# Design review: a nanobody against XisI

The target is the XisI protein from an Armatimonadota bacterium.

Target sequence: MEKINSYRNAIHGLLTEHHDFLAVHTRTDVETEIVSDDVNGQYMVMRVGWRGETRVRRPLFYLRLKDGNVHIEEDWTKDGIFHELVEAGVAPWDIVLAFQPPTLREAHKLTPA

Starting nanobody, numbered sequentially along the chain: QVQLQESGGGSVQPGGSLTLSCAASGYKDPGAEIGWFRQAPGKENEGVAAISKKQDVETYADSVKGRFTISRDNAKDTVYLRMNSLKPEDTAIYYCASPEKMVPHKRLLKYWGQGTQVTVSS

Predicted complex (target, then binder):
């Protein structure tokens, strides 16, 4: 089984799981939509609508599958999408915290004290 | 405060075995995501094996697959890396590492142990 396909399947599972949960548990004035592009490796669960007079238009999370790595571009999930990716079989060293500057993204590499 | 402590390193001959331990403390909940990483002299840090927090999902680097096994004790306080069929290229300082929690738009908290030396030579 190719690693990239396994990661893509893991991401699709997370998209569906979060979408279906929010679709059942979210009030109707904010919609939850999956945006996915397997060709360009772009994946989001988007929240779109209004909370009163406040515009809601942001991803719950935004992942990119790029060069065999899963990049976390946005993550507004309660417990963190990083942990869910690892539970879905994505190796931690293949996950990039892309919302951080490159110097901070080396969190999975050892920095001796 | 989360603390990680590796132990079990040492010197062995090629083909030998060692088991490393990573004792974790300071977590609010039982169980932690634990990854083993290694750094050989002059080389970059590389991932070796990891075990997930909830379902104990195991992942391995291709270079160790079939030879190394990661596991967790029943109390979820200690993670083991059983290393069999050791080769000279497995020589490195081995570190365990763990994130505590990823929160939106914050740096992932990461905890690293001080490392334990594994030497495989005749």
């Amino acid at each position: 089984m190719e690693k990239i396909n396994s990661y893509r399947n893991a991401i699709h599972g997370l998209l569906t799981e979060h979408h279906d949960f929010l679709a059942v548990h979210t009030r109707t004035d904010v919609e939850t939509e999956i945006v996915s592009d397997d060709v360009n490796g772009q994946y989001m669960v988007m929240r779109v609508g209004w909370r009163g007079e406040t515009r809601v238009r942001r991803p719950l999370f935004y992942l990119r599958l790029k060069d065999g790595n899963v990049h976390i571009e946005e993550d507004w999930t309660k417990d963190g999408i990083f942990h869910e990716l690892v539970e879905a079989g994505v190796a931690p060293w293949d996950i990039v915290l892309a919302f951080q500057p490159p110097t901070l993204r080396e969190a999975h590499k050892l920095t001796p004290a | 405060q989360v603390q990680l402590q590796e132990s079990g390193g040492g010197s062995v001959q090629p083909g030998g075995s060692l088991t490393l331990s990573c004792a974790a403390s300071g977590y609010k909940d039982p169980g932690a995501e634990i990854g083993w990483f290694r750094q050989a002299p002059g080389k970059e840090n590389e991932g070796v094996a990891a075990i997930s927090k909830k379902q104990d999902v195991e992942t391995y680097a291709d270079s160790v697959k079939g030879r190394f096994t990661i596991s967790r004790d029943n109390a979820k306080d200690t993670v083991y890396l059983r290393m069999n069929s050791l080769k000279p290229e497995d020589t490195a300082i081995y570190y365990c590492a763990s994130p505590e929690k990823m929160v939106p738009h914050k740096r992932l908290l990461k905890y690293w142990g001080q490392g334990t030396q594994v030497t495989v030579s005749s």

Every structure and binding outcome here is a computed prediction, and none has been measured.

## CDR3 and the neighbouring CDR2

Round 1 makes p.Gln55His/p.Lys101Ser/p.His105Phe/p.Leu108Glu in the starting nanobody, the initial parent. In CDR2, the Gln55 backbone hydrogen-bonds to target Glu87. In CDR3, Lys101 grazes target Lys78, Asp79 and His83, while His105 and Leu108 rest on target Trp76 and Leu97 respectively. Predicted affinity is essentially unchanged, so the parent stays. In a different pose, His55 adds a bond to target Glu87 and Phe105 meets target Arg105, perhaps offsetting the lost packing.

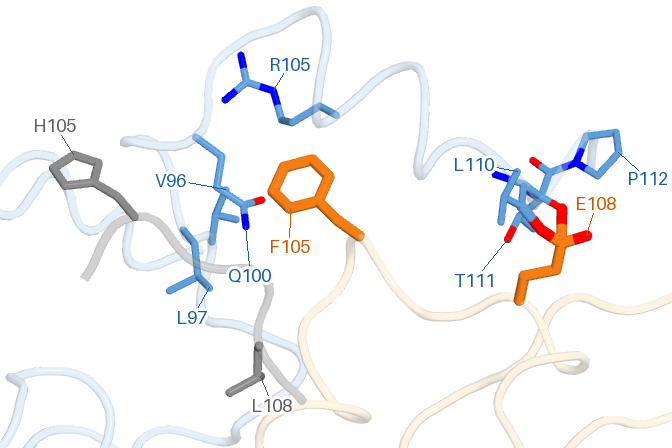
p.His105Phe/p.Leu108Glu near target Leu97, Arg105 and Leu110, with the old binder overlaid on the new pose (old side chains gray, new orange, target blue). In every panel, a dashed line is a polar contact in that particular model; the text counts only contacts that most of the models share.

Round 2 tries p.Lys53Ile/p.Gln55Arg/p.His105Thr/p.Lys110Val. Lys53, like Gln55, binds target Glu87 through its backbone; His105 lies on target Trp76, and Lys110 brushes target Ala107. Predicted affinity holds level. Both backbone bonds survive, as they need no particular side chain. Arg55 adds a bond to the target Glu87 backbone and Val110 packs against target Leu110, possibly compensating for Thr105 losing contact.

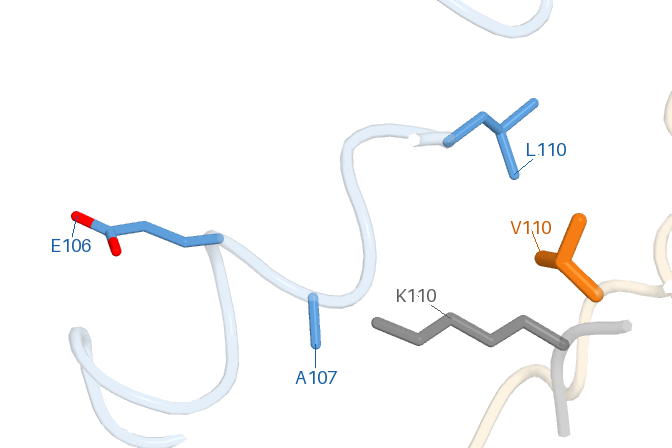
p.Lys110Val beside target Glu106, Ala107 and Leu110.

In round 3, p.Thr59Ala/p.Pro99Leu/p.Pro104Ser replaces residues that pack against target Gly89 and Ala91, Phe82, and Asp75 and Trp76, respectively. Predicted affinity decreases. Ala59 trades target Gly89 for Trp93, and Leu99 additionally reaches target Pro92 and Leu110, but Ser104 loses contact. Losing the proline's packing and rigidity may outweigh the gains.

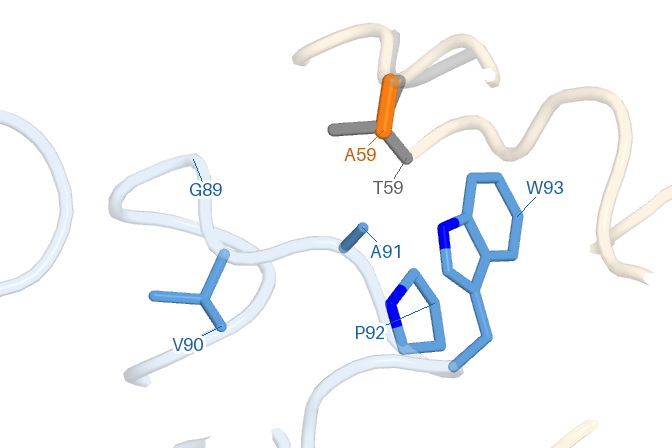
p.Thr59Ala against target Gly89, Ala91 and Trp93.

Round 4 introduces p.Lys54Ala/p.Lys101Glu/p.His105Trp/p.Lys106Gln. Lys54 bonds to and lies along target Glu87, and His105 contacts target Trp76; Lys101 and Lys106 only skim the target, around Asp79 and Phe99 respectively. The result is a large decrease in predicted affinity. Ala54 keeps only the backbone bond, and the other three make little or no contact. Removing three positive charges and adding a negative one probably suits this acidic surface poorly.

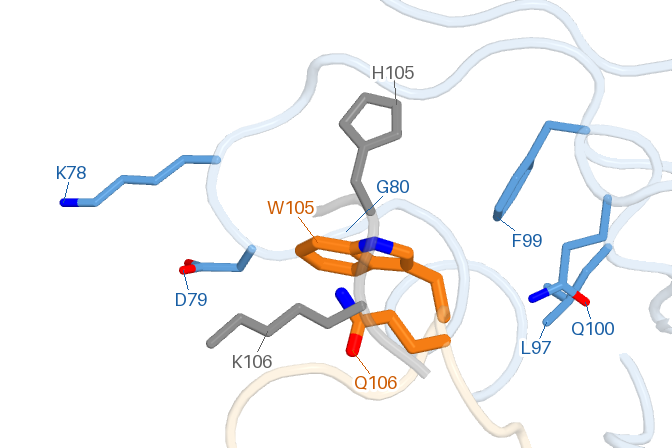
p.His105Trp/p.Lys106Gln near target Asp79, Phe99 and Gln100, with the old binder overlaid on the new pose.

## Within CDR3

Round 5 applies p.Glu100Asp/p.His105Ile/p.Leu108Val. Glu100 lightly touches target His83, while the other two sit on target Trp76 and Leu97. Predicted affinity stays about the same. Asp100 loses contact and the shorter Val108 only grazes target Leu97, but the Ile105 backbone bonds to target Gln100, which may compensate.

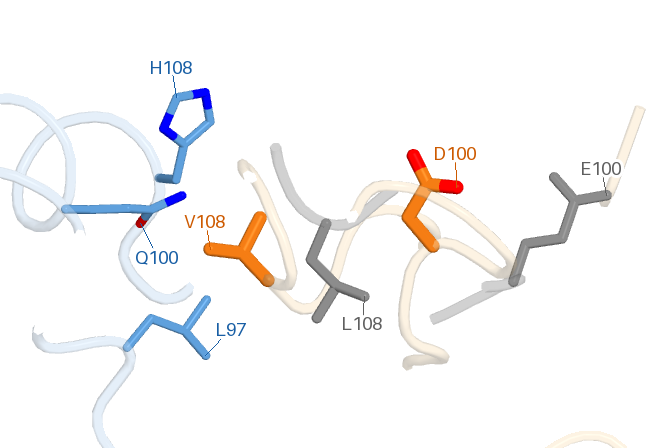
p.Leu108Val/p.Glu100Asp with target Leu97, Gln100 and His108, the old binder overlaid on the new pose.

Round 6, p.Pro104Phe/p.His105Tyr/p.Leu108Thr, alters the residues covering target Asp75, Trp76 and Leu97. Here predicted affinity decreases. The pose shifts, Tyr105 makes a backbone bond to target Gln100, and Phe104 and Thr108 find little to touch. Since positions 105 and 108 have tolerated other mutations, suspicion again falls on losing Pro104.

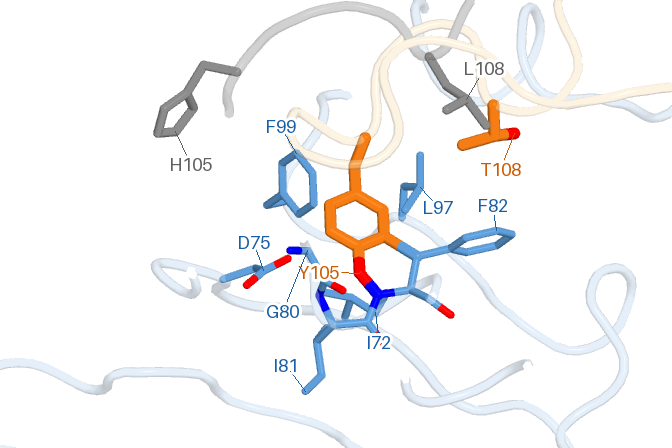
p.His105Tyr/p.Leu108Thr near target Asp75, Phe82 and Leu97, with the old binder overlaid on the new pose.

Round 7 makes p.Ala32Val/p.Pro99Tyr/p.Lys101Phe. Ala32 in CDR1 has no lasting contact, Pro99 meets target Phe82, and Lys101 skims the target's Lys78–Asp79 loop. Predicted affinity increases, and this design becomes the parent. Val32 remains off the interface, Tyr99 spans target Phe82 and Pro92, and Phe101 settles against target Asp75, Asp79 and Gly80. The two rings probably bury more surface, helped by glycine leaving the target backbone accessible.

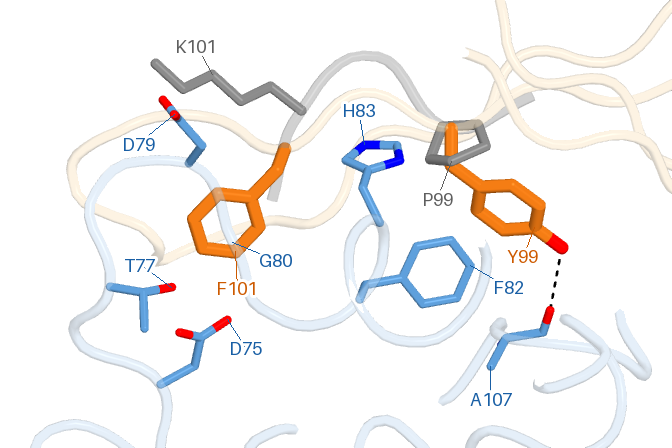
p.Lys101Phe/p.Pro99Tyr among target Asp75, Asp79, Gly80 and Phe82.

## Around target Val86 to Trp93

Round 8 tests p.Ser52Tyr/p.Thr59His/p.Glu100Asn/p.Phe101Ser. Ser52 nestles against target Val86 and Glu87 and hydrogen-bonds to the latter. Thr59 covers target Gly89 and Ala91, Glu100 has no steady partner, and Phe101 lies by target Gly80. Predicted affinity decreases sharply, and the complex cannot be modelled reliably. Tyrosine may be too large for the serine's space, though losing Phe101 could also matter.

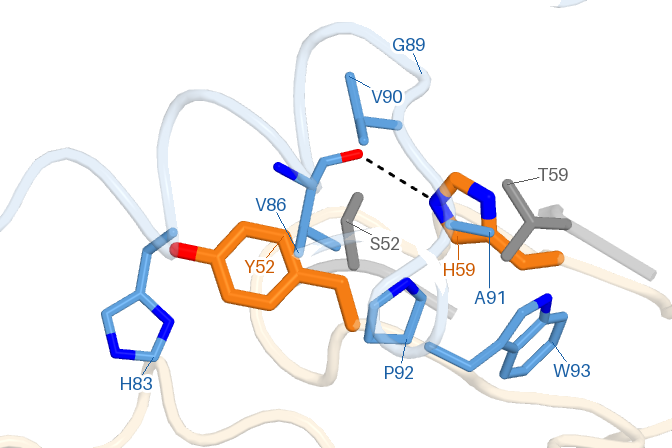
p.Thr59His/p.Ser52Tyr with target Val86, Gly89, Ala91 and Trp93.

In round 9, p.Ser52Lys/p.Val103Leu/p.Lys110Ala changes the same serine and two residues that merely brush the target, at Lys78 and around Ala107. There is a steep decrease in predicted affinity, with no dependable pose. Lysine would complement target Glu87 in charge, so its size is the likelier problem.

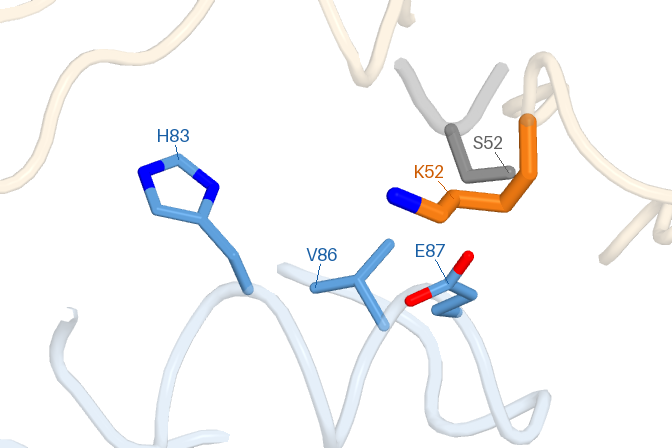
p.Ser52Lys beside target His83, Val86 and Glu87.

Round 10 combines p.Lys53Leu/p.Thr59Asn/p.Tyr99Pro/p.Leu108Phe. Their existing target partners are, in order, Glu87; Gly89 and Ala91; Phe82 and Pro92; and Phe82 and Leu97. Predicted affinity decreases. Leu53 and Phe108 preserve their contacts and Asn59 bonds to the target Gly89 backbone, but Pro99 no longer reaches target Pro92. That loss may contribute, as may repulsion between binder Glu33 and target Glu87, now close together.

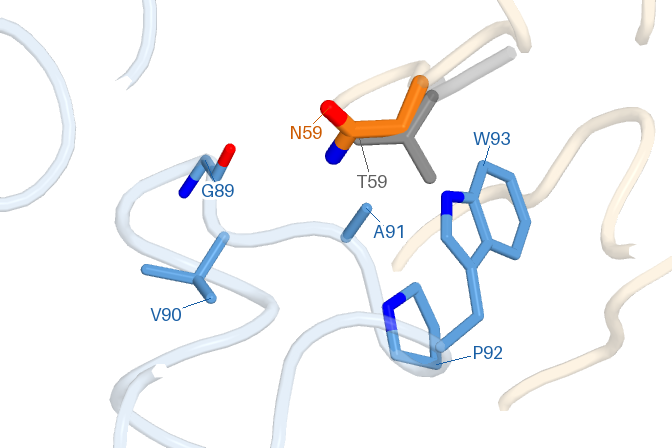
p.Thr59Asn against target Gly89, Ala91 and Trp93.

## Charged contacts and the hydrophobic patch

Round 11 brings p.Gln55Arg/p.Glu58Lys/p.Tyr99Phe/p.Lys106Arg. Gln55 has its backbone bond to target Glu87, Glu58 lacks steady contact, Tyr99 covers target Phe82 and Pro92, and Lys106 grazes target Trp76, Phe99 and Gln100. Predicted affinity increases, making this the new parent. Arg55 forms a salt bridge with target Glu87, and Arg106 packs on target Trp76 while bonding to the target Asp75 backbone. Phe99 bridges target Phe82 and Leu110, whereas Lys58 stays unengaged. Arginine's flat, charged tip plausibly suits both acid and aromatic partners, but no single mutation can be credited: Arg55 was also present in round 2, without a salt bridge or a net gain.

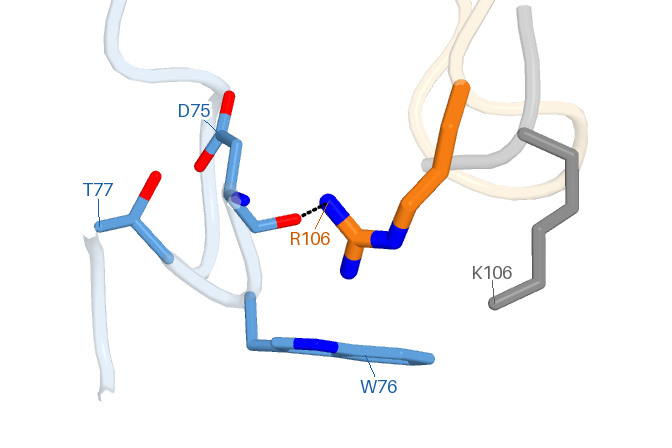
p.Lys106Arg beside target Asp75, Trp76 and Thr77.

Round 12 is p.Val103Pro/p.Arg107Ser/p.Lys110Val. The first two residues skim target Lys78 and Gln100, while Lys110 now pairs with target Glu106 and packs against target Leu110. Predicted affinity hardly moves. Pro103 stays peripheral, Ser107 loses contact, and Val110 keeps only the packing, suggesting that this salt bridge is dispensable.

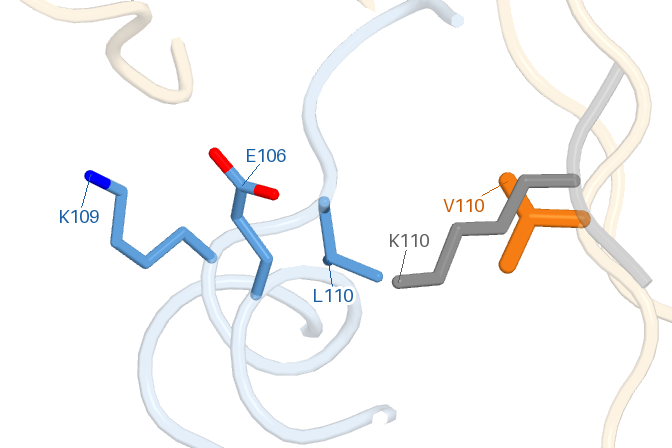
p.Lys110Val with target Glu106, Lys109 and Leu110.

Round 13 makes p.Arg55Tyr/p.Thr59Val/p.Arg106Val, at residues engaging target Glu87, Gly89 and Ala91, and Asp75 and Trp76, respectively. A decrease in predicted affinity follows. Val59 keeps the threonine's contacts, but Tyr55 retains only the backbone bond and Val106 just grazes target Phe99. The lost arginine interactions are the likely cause.

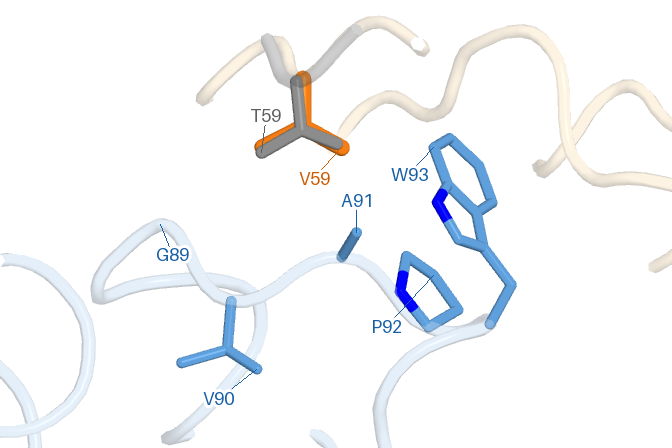
p.Thr59Val against target Gly89, Ala91 and Pro92.

Round 14 tries p.Glu33Val/p.Lys54Thr/p.Phe101Leu/p.Leu108Tyr. Glu33 bonds to target His83, Lys54 holds target Glu87, Phe101 packs on target Gly80 and Phe99, and Leu108 on target Phe82 and Leu97. Predicted affinity decreases. In a shifted pose, Tyr108 makes extensive contacts, including a bond to target Asp75. However, Val33 loses the bond to target His83, Thr54 and Leu101 keep only glancing contacts, and Ser52 loses its packing. The tyrosine's gains apparently cannot repay these losses.

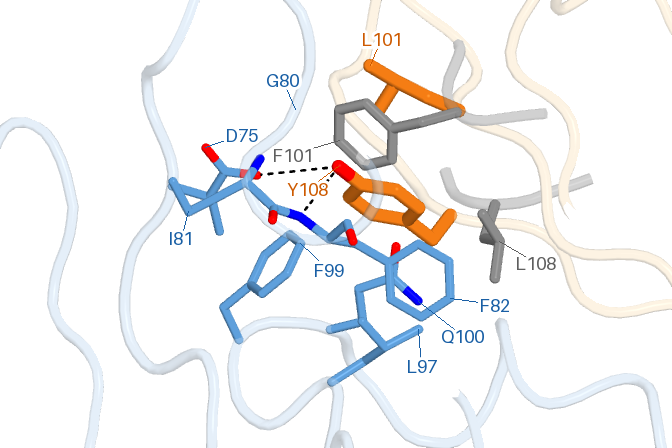
p.Leu108Tyr/p.Phe101Leu among target Asp75, Gly80, Phe82, Leu97 and Phe99.

In round 15, p.Glu100Phe/p.Val103Asn/p.Lys110Arg replaces light contacts with target His83 and Lys78, plus the lysine paired with target Glu106. Predicted affinity is little changed. Phe100 remains marginal, Asn103 bonds to the target Lys78 backbone, and Arg110 gives up both salt bridge and packing. These positions seem to contribute little.

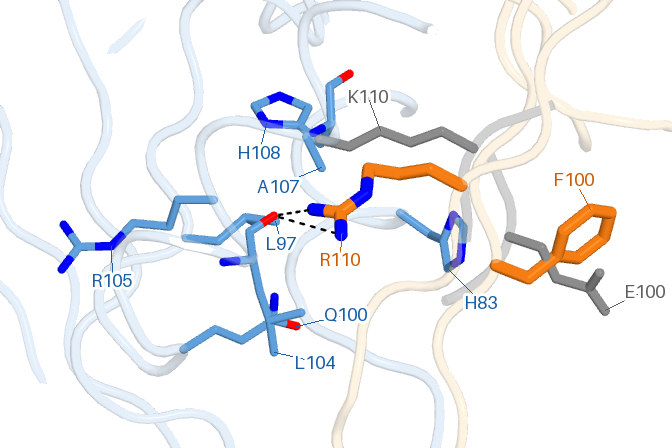
p.Lys110Arg/p.Glu100Phe near target His83, Leu97, Arg105 and His108.

Round 16 tests p.Ser52Asp/p.Leu108Pro/p.Lys110Leu. Ser52 sits against target Val86 and Glu87, Leu108 against target Phe82 and Leu97, and Lys110 against target Glu106 and Leu110. Predicted affinity decreases greatly, leaving no trustworthy pose. Aspartate could crowd and repel target Glu87, and proline could distort CDR3.

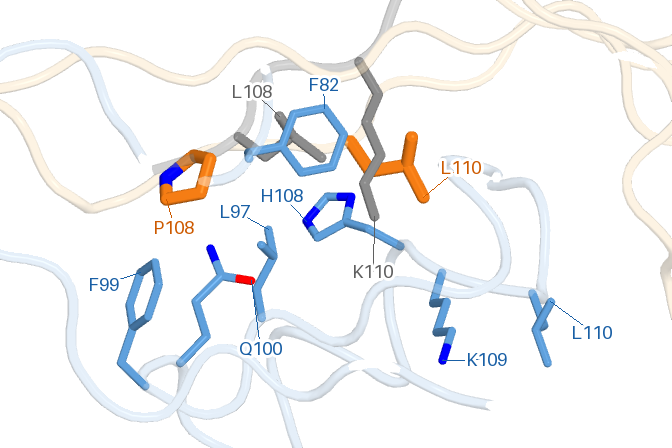
p.Leu108Pro/p.Lys110Leu near target Phe82, Leu97 and Leu110.

## What the target wants

The best design comes from round 11 and carries p.Ala32Val/p.Gln55Arg/p.Glu58Lys/p.Pro99Phe/p.Lys101Phe/p.Lys106Arg. Its interface is confidently modelled, and its predicted affinity exceeds that of the starting nanobody.

Its sequence is: QVQLQESGGGSVQPGGSLTLSCAASGYKDPGVEIGWFRQAPGKENEGVAAISKKRDVKTYADSVKGRFTISRDNAKDTVYLRMNSLKPEDTAIYYCASFEFMVPHRRLLKYWGQGTQVTVSS

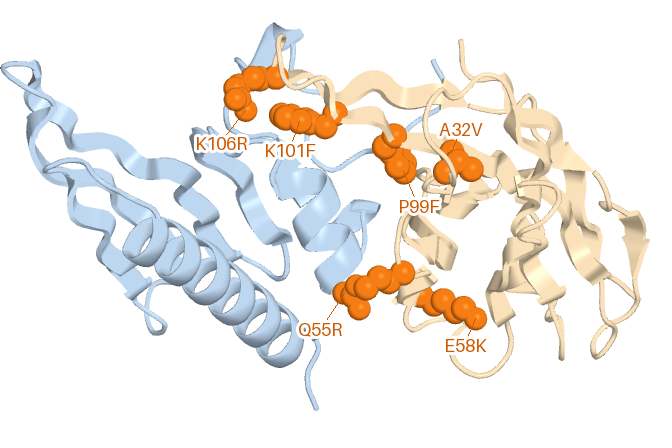
The whole final complex, with the target pale blue, the binder pale orange and side chains that differ from the start as orange spheres.

The predictions favor a CDR2 that wraps target Glu87 with backbone bonds from positions 53–55, using a small Ser52 and positively charged Lys54 and Arg55. In CDR3 they favor aromatic rings at 99, against target Phe82, and at 101, over target Gly80, along with Arg106 on target Trp76 and Leu108 by target Leu97. Binder Glu33 bonds to target His83, while framework Phe37, Ala50 and Trp112 cover the target's hydrophobic Pro92, Trp93 and Leu110. Binder positions 100, 103, 105, 107 and 110 appear more permissive.

The predictions argue against larger or charged residues at 52, and against stripping positive charge from the binding loops. Every round that replaces Lys54, Thr59 or Pro104 also lowers predicted affinity, so these are best retained, although no mutation is tested alone.